Researcher: The binder covers a mostly helical surface, with a few loops, on a TPR-like protein from Gloeophyllaceae.

The target is MSKAETGEAERIERERKTGLAAYKNKDFKAAIRHLEKARKVSPDDISILVALGGAYLHIKDYQKSVDACEKVVRLCEGRPEGNTPAAEALATLSHAYFKLGDAPRALKCYRRSLAKYHGDIFSKLDKSKLPSKS

The starting minibinder is NKEEIKEKTVEALLDRIKLFLSFFGNYDGDLDEEDEEELREALADFYDNDDLSNLSKEAKEIVEDDEDIDKDYLEWMLISMLEIAEEIKELAQ

Modelled complex:
């Protein structure tokens, strides 16, 4: 890696850390500023996307919350280690979709979040008991 | 067994309420023990009787003075929990 690329990577990691710390401290506008800079270089970083989803929800930008969290769900699909961030993103999606007026999708996301977070009988809620075909 | 499923369901739903309050309320991530126990009892009653009344009352009292809480979503979430509890009870037959 060139010296310039190493310096840029270090700067972006500082933006990531600063944005995540701001999110934890509920400074959501600062979190968005820093995390959007870090996302430009690391567009598939799940921690960034989850925090952006939560931060956008808190400032009532529900569509941007959906966009970030839907990407988390897609990136986590089929990976057991992704269940916790997917469950968190689905909970945020449920709230965001409700505020956007899509209650059916909000309910689906809420049920999926329970299934991924708690398992057991809740896993059956995600799949529905209705036949998929006759 | 049915009692174990009820206990797990009540605790999972309580966790979801606590998480919501932690992210959107003035709570420092914790309910006091009295509020938590009142919610647990209201959830157990809600599970047994398919009746939102006590749970909605307890949740609203806890958030009464919190302007940052999305109370419309909270109410919707509690209604959704009723549907989920009914479905779990049917699966547990």

How do they meet?

Modeller: The binder's first and fourth helices lie across target residues including His58, His95, Phe98, Tyr110 and Phe122. All structures and outcomes here are computed, with no experiment behind them.

Researcher: Each trial alters the best design so far, the parent. Does A12Y+F23S bind more tightly or more loosely?

Modeller: More loosely, by prediction. Tyr12 keeps alanine's contacts with the target's His118 and Phe122, adds Leu114 and Tyr117, and hydrogen-bonds to Leu114's backbone. Ser23 keeps the backbone bond to target His58. However, the binder's Arg16 and Ile88 each lose a contact, perhaps because tyrosine crowds the interface.

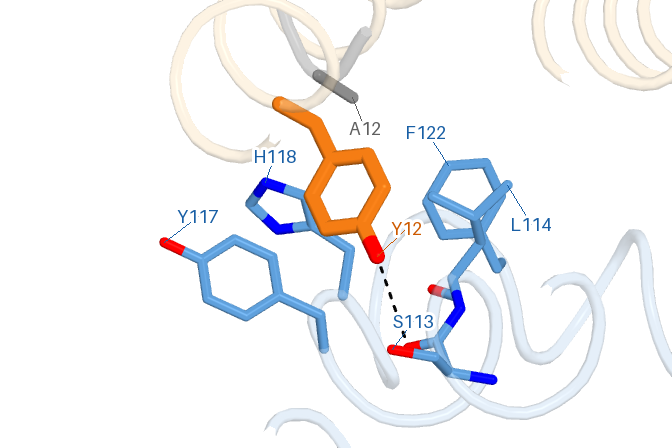
A12Y near the target's Leu114, Tyr117, His118 and Phe122, with the old side chain gray, the new orange and target residues blue. These views use one predicted model apiece and draw its polar contacts as dashes; the text counts only contacts that most of the models share.

Researcher: What does T9R+G25Q+S80V do to engagement?

Modeller: It probably weakens it greatly. Originally Thr9 rests on target Phe122, while Gly25 and Ser80 graze target Lys26 and Leu107. All three grow, but the variant has no reliable placement to show which matters.

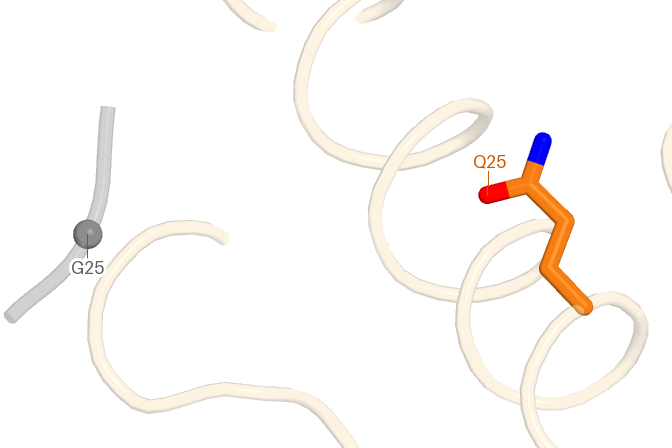
G25Q laid onto the parent's pose, with no target residue close enough to draw.

Researcher: Does L19R+S80A damage the interface?

Modeller: No, it likely benefits binding, and this becomes the parent. Position 19, in the first helix, has no stable contact either way. Ala80, in the fourth, brushes target Tyr110 as well as Leu107. Alanine may suit that nonpolar spot and steady the helix, but the contacts explain little.

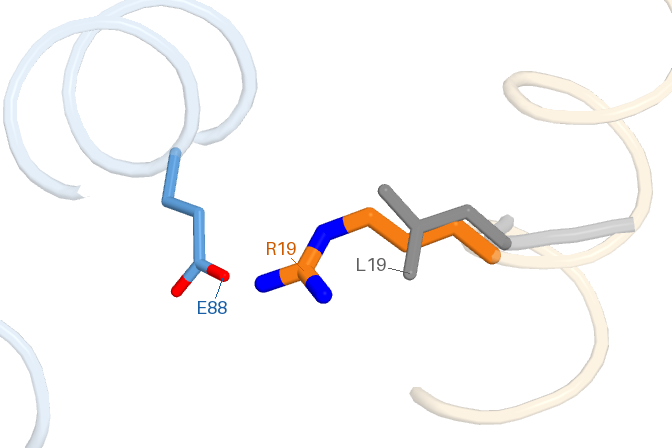
L19R near the target's Glu88.

Researcher: Is T9A+F23H+E87A a stronger binder?

Modeller: No, it is predicted to be about equivalent, so the parent stays. Ala9 lets go of target Phe122, and His23 keeps only the backbone bond to target His58. Ala87 gives up a salt bridge to target Arg111 and a hydrogen bond to Ser128. New contacts from the binder's Asp15, Ala80 and Leu91 may compensate.

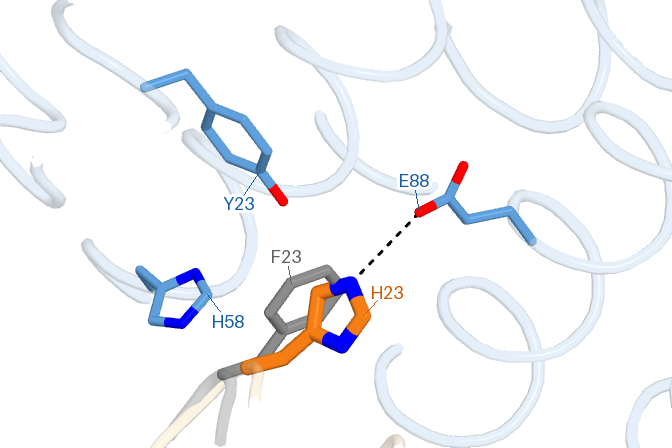
F23H near the target's Tyr23, His58 and Glu88.

Researcher: Would you expect M77F+E87I+L91F to help?

Modeller: No, it should hinder engagement badly. Phe77 meets target Tyr110 as methionine does. Further along the fourth helix, Ile87 and Phe91 trade the target's Arg111, Leu125, Ser128 and Ile121 for Leu130. The preceding trial tolerates losing the salt bridge, so awkward bulk seems the likelier cause.

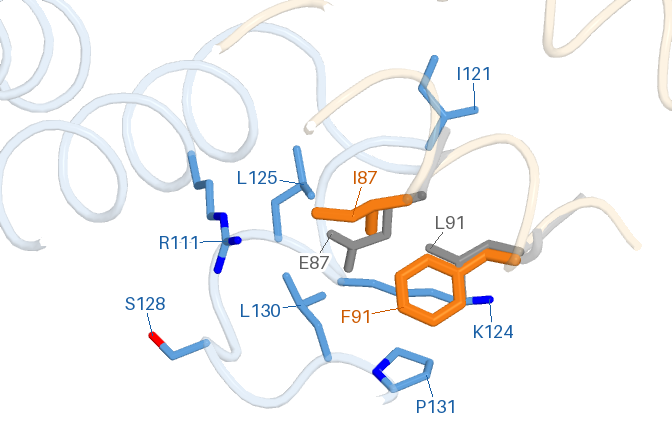
E87I and L91F near the target's Arg111, Ile121, Leu125 and Leu130.

Researcher: Is binding tighter or looser with A12Y+D70T?

Modeller: Far looser, in the prediction, with no dependable arrangement of the complex. The parent's loop residue Asp70 hydrogen-bonds to target His95 and pairs with Lys99. Threonine lacks that charge, and tyrosine again enlarges position 12, so either could be responsible.

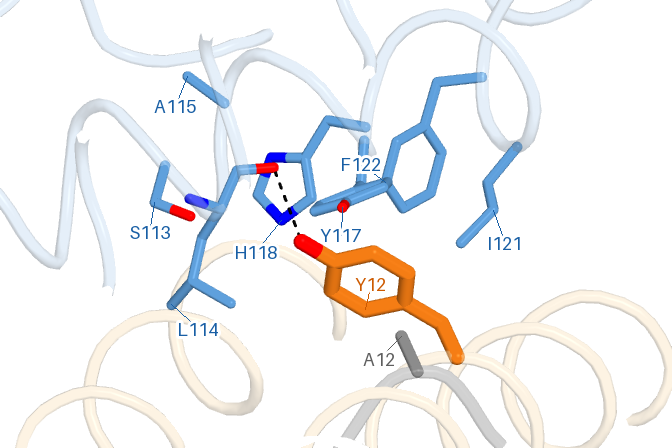
A12Y near the target's Leu114, His118 and Phe122.

Researcher: What consequence do you predict for Y27D+D72F?

Modeller: Probably much weaker engagement, with the binder's placement uncertain. The parent's Tyr27, in a loop, only skims target Lys26, and Asp72, in the fourth helix, skims target Phe98. Such light contacts don't explain the drop.

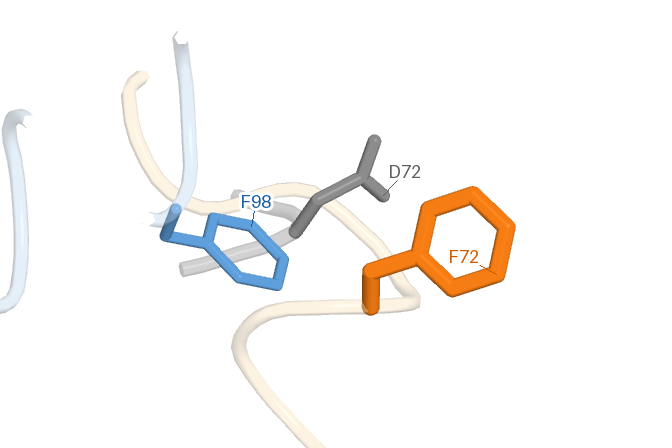
D72F beside the target's Phe98.

Researcher: Does L13F+Y73W+I84L harm the interface?

Modeller: Yes, binding likely suffers severely. Phe13 reaches target Phe122, which the binder's Thr9 leaves. Trp73 still lies against the target's Ser94, His95 and Phe98, but loses tyrosine's hydrogen bond to Ser94. Leu84 keeps target Tyr110 and Arg111 while dropping Leu114 and Leu125. Both the hydroxyl and isoleucine's shape may matter.

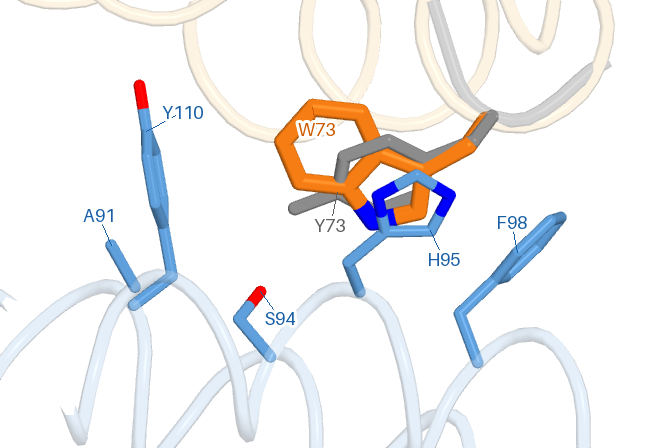
Y73W near the target's Ser94, His95 and Phe98.

Researcher: Does F20Q+Y73M+E87F make a stronger binder?

Modeller: No, it is predicted to be far weaker, and no trustworthy complex emerges. It removes the ring near target His95, the ring and hydroxyl at target Ser94, and the charge facing target Arg111. Their separate effects are unknown.

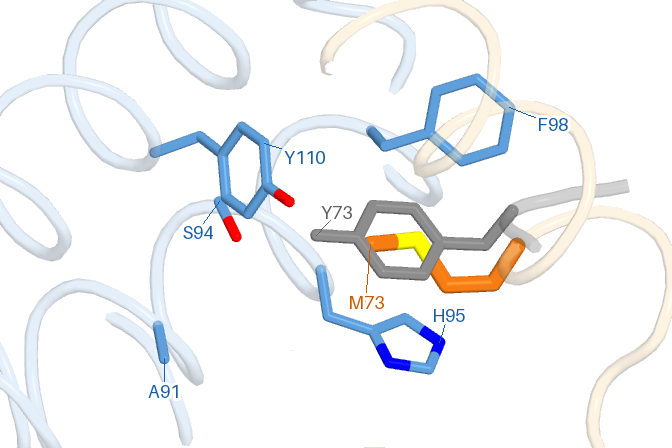
Y73M near the target's Ser94, His95 and Phe98.

Researcher: Should K8H+F23Y+D72N help the binder engage?

Modeller: No, it should hinder it. His8 touches target Ile121 in place of lysine's salt bridge to Asp120. Tyr23 preserves the contacts with target His58, and Asn72 settles against target Phe98. The binder's Thr9 loses its packing and Glu87 its hydrogen bond, but no single cause stands out.

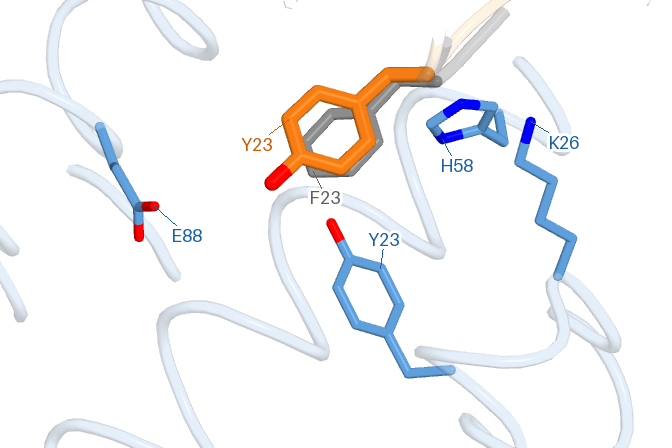
F23Y near the target's Tyr23, Lys26, His58 and Glu88.

Researcher: Does F20Y+E36I tighten or loosen binding?

Modeller: Neither; it is modelled to bind about as well, and the parent stays. Tyr20 lies against target His95, which phenylalanine only grazes, though without evident benefit. Position 36, in the second helix, makes no lasting target contact either way.

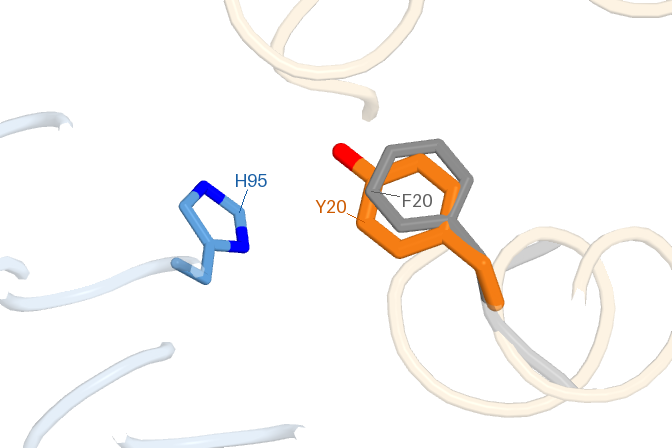
F20Y beside the target's His95.

Researcher: How does R16A+F20Y+W76F affect engagement?

Modeller: It probably strengthens it, and all three substitutions enter the parent. Ala16 largely withdraws from target Leu114, Tyr20 again meets target His95, and Phe76 keeps tryptophan's contacts with target Phe98, Ala106 and Leu107. The binder's Asp15 gains a hydrogen bond to target His118, while Lys8 loses its salt bridge. Since F20Y appears earlier without a gain, the smaller side chains may let the helices seat better.

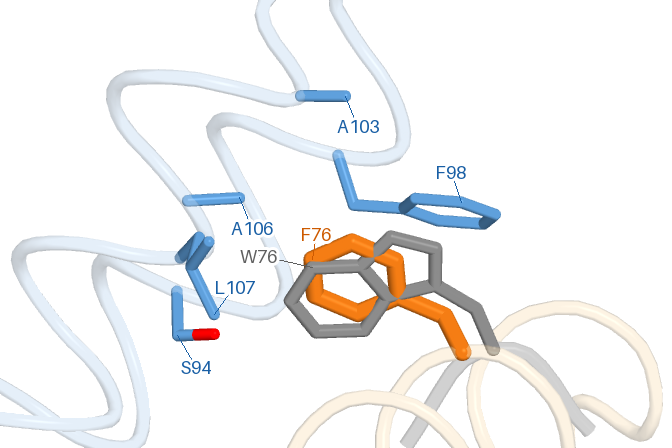
W76F near the target's Phe98, Ala106 and Leu107.

Researcher: Is K8W+A12Q+G25E damaging?

Modeller: Yes, binding likely suffers heavily, and no convincing pose remains. In the parent, Lys8 touches target Ile121, Ala12 fits against target His118 and Phe122, and Gly25 makes a backbone hydrogen bond to target Lys26. Larger residues may crowd these sites, or the loop may need glycine's flexibility.

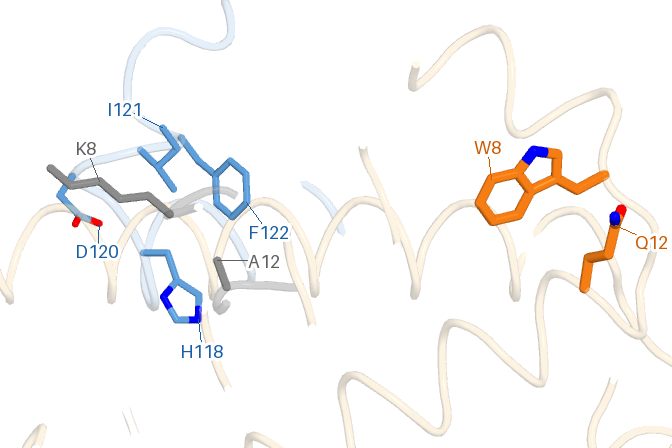
A12Q and K8W laid onto the parent's pose, near the target's His118, Asp120, Ile121 and Phe122.

Researcher: Is D70S+E83L stronger than the parent?

Modeller: No, it is predicted to be weaker. Ser70 replaces aspartate's salt bridge and His95 contacts with a hydrogen bond to target Lys99. Leu83, like glutamate, just brushes target Leu107. The binder's Asp72 and Lys8 gain salt bridges, which apparently cannot make up for Asp70.

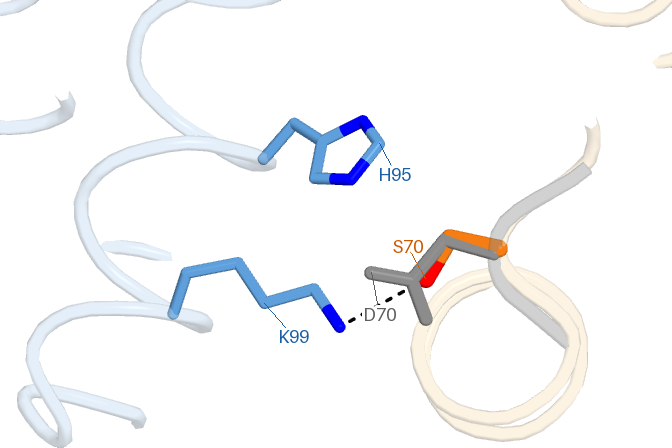
D70S near the target's His95 and Lys99.

Researcher: Would F23H+D50G+L91E help?

Modeller: No, predicted engagement seems unaffected, so the parent stays. His23 loses phenylalanine's backbone bond and close packing around the target's Gly54, Leu57 and His58. Glu91 keeps leucine's contact with target Lys124 and adds a salt bridge, possibly offsetting that. Loop position 50 has no consistent contact either way.

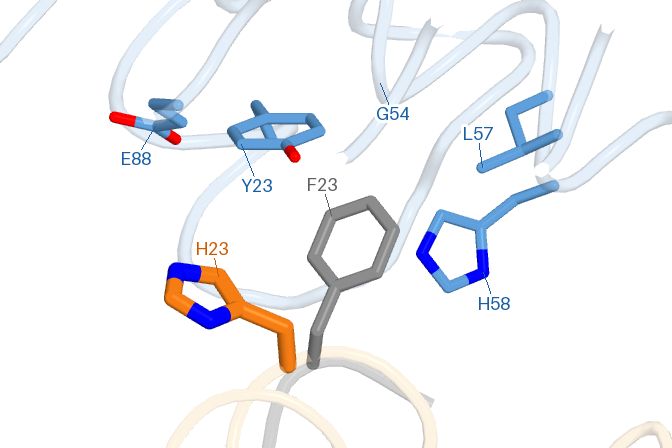
F23H near the target's Gly54, Leu57, His58 and Glu88.

Researcher: Does F23H+Y27G+L91E bind more tightly or more loosely?

Modeller: Neither; predicted binding is about the same, and the parent is kept. Here His23 retains the backbone bond to target His58, Glu91 touches target Lys124 without a salt bridge, and Gly27 gives up a faint contact with target Lys26. Neither polar bond therefore looks decisive.

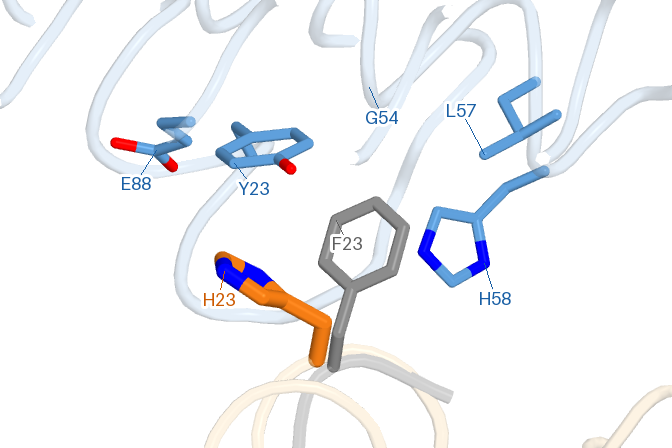
F23H near the target's Tyr23, Gly54, Leu57 and His58.

Researcher: Which design is best overall?

Modeller: The one carrying R16A+L19R+F20Y+W76F+S80A, which is predicted to bind better than the start, with a confidently modelled interface.

Its sequence is NKEEIKEKTVEALLDAIKRYLSFFGNYDGDLDEEDEEELREALADFYDNDDLSNLSKEAKEIVEDDEDIDKDYLEFMLIAMLEIAEEIKELAQ

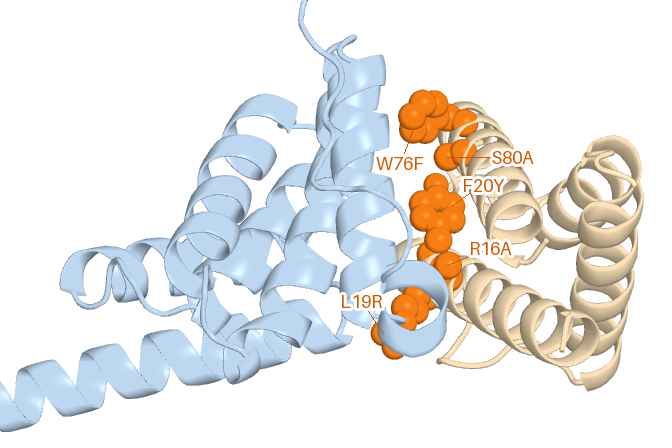
The final complex, with the target pale blue, the binder pale orange and side chains differing from the start as orange spheres.

Researcher: What does this target want from a binder?

Modeller: The predictions favor a snug, largely nonpolar fourth helix: Tyr73 bonding to target Ser94, Phe76 against target Phe98 and Leu107, and Met77, Ala80, Met81 and Ile84 around target Tyr110. Just before that helix, they favor Asp70 facing the target's His95 and Lys99. From the first helix, they favor a small Ala12 against target His118 and Phe122, Asp15 bonding to His118, and rings at 20, 23 and 24 near target His58 and His95.

Histidine at 23, alanine at 87 and glutamate at 91 appear tolerated. The predictions disfavor variants that enlarge Ala12 or Gly25, replace Asp70 or Tyr73, or put bulky hydrophobic residues at 87 and 91. Since substitutions always come in groups, each preference remains an inference.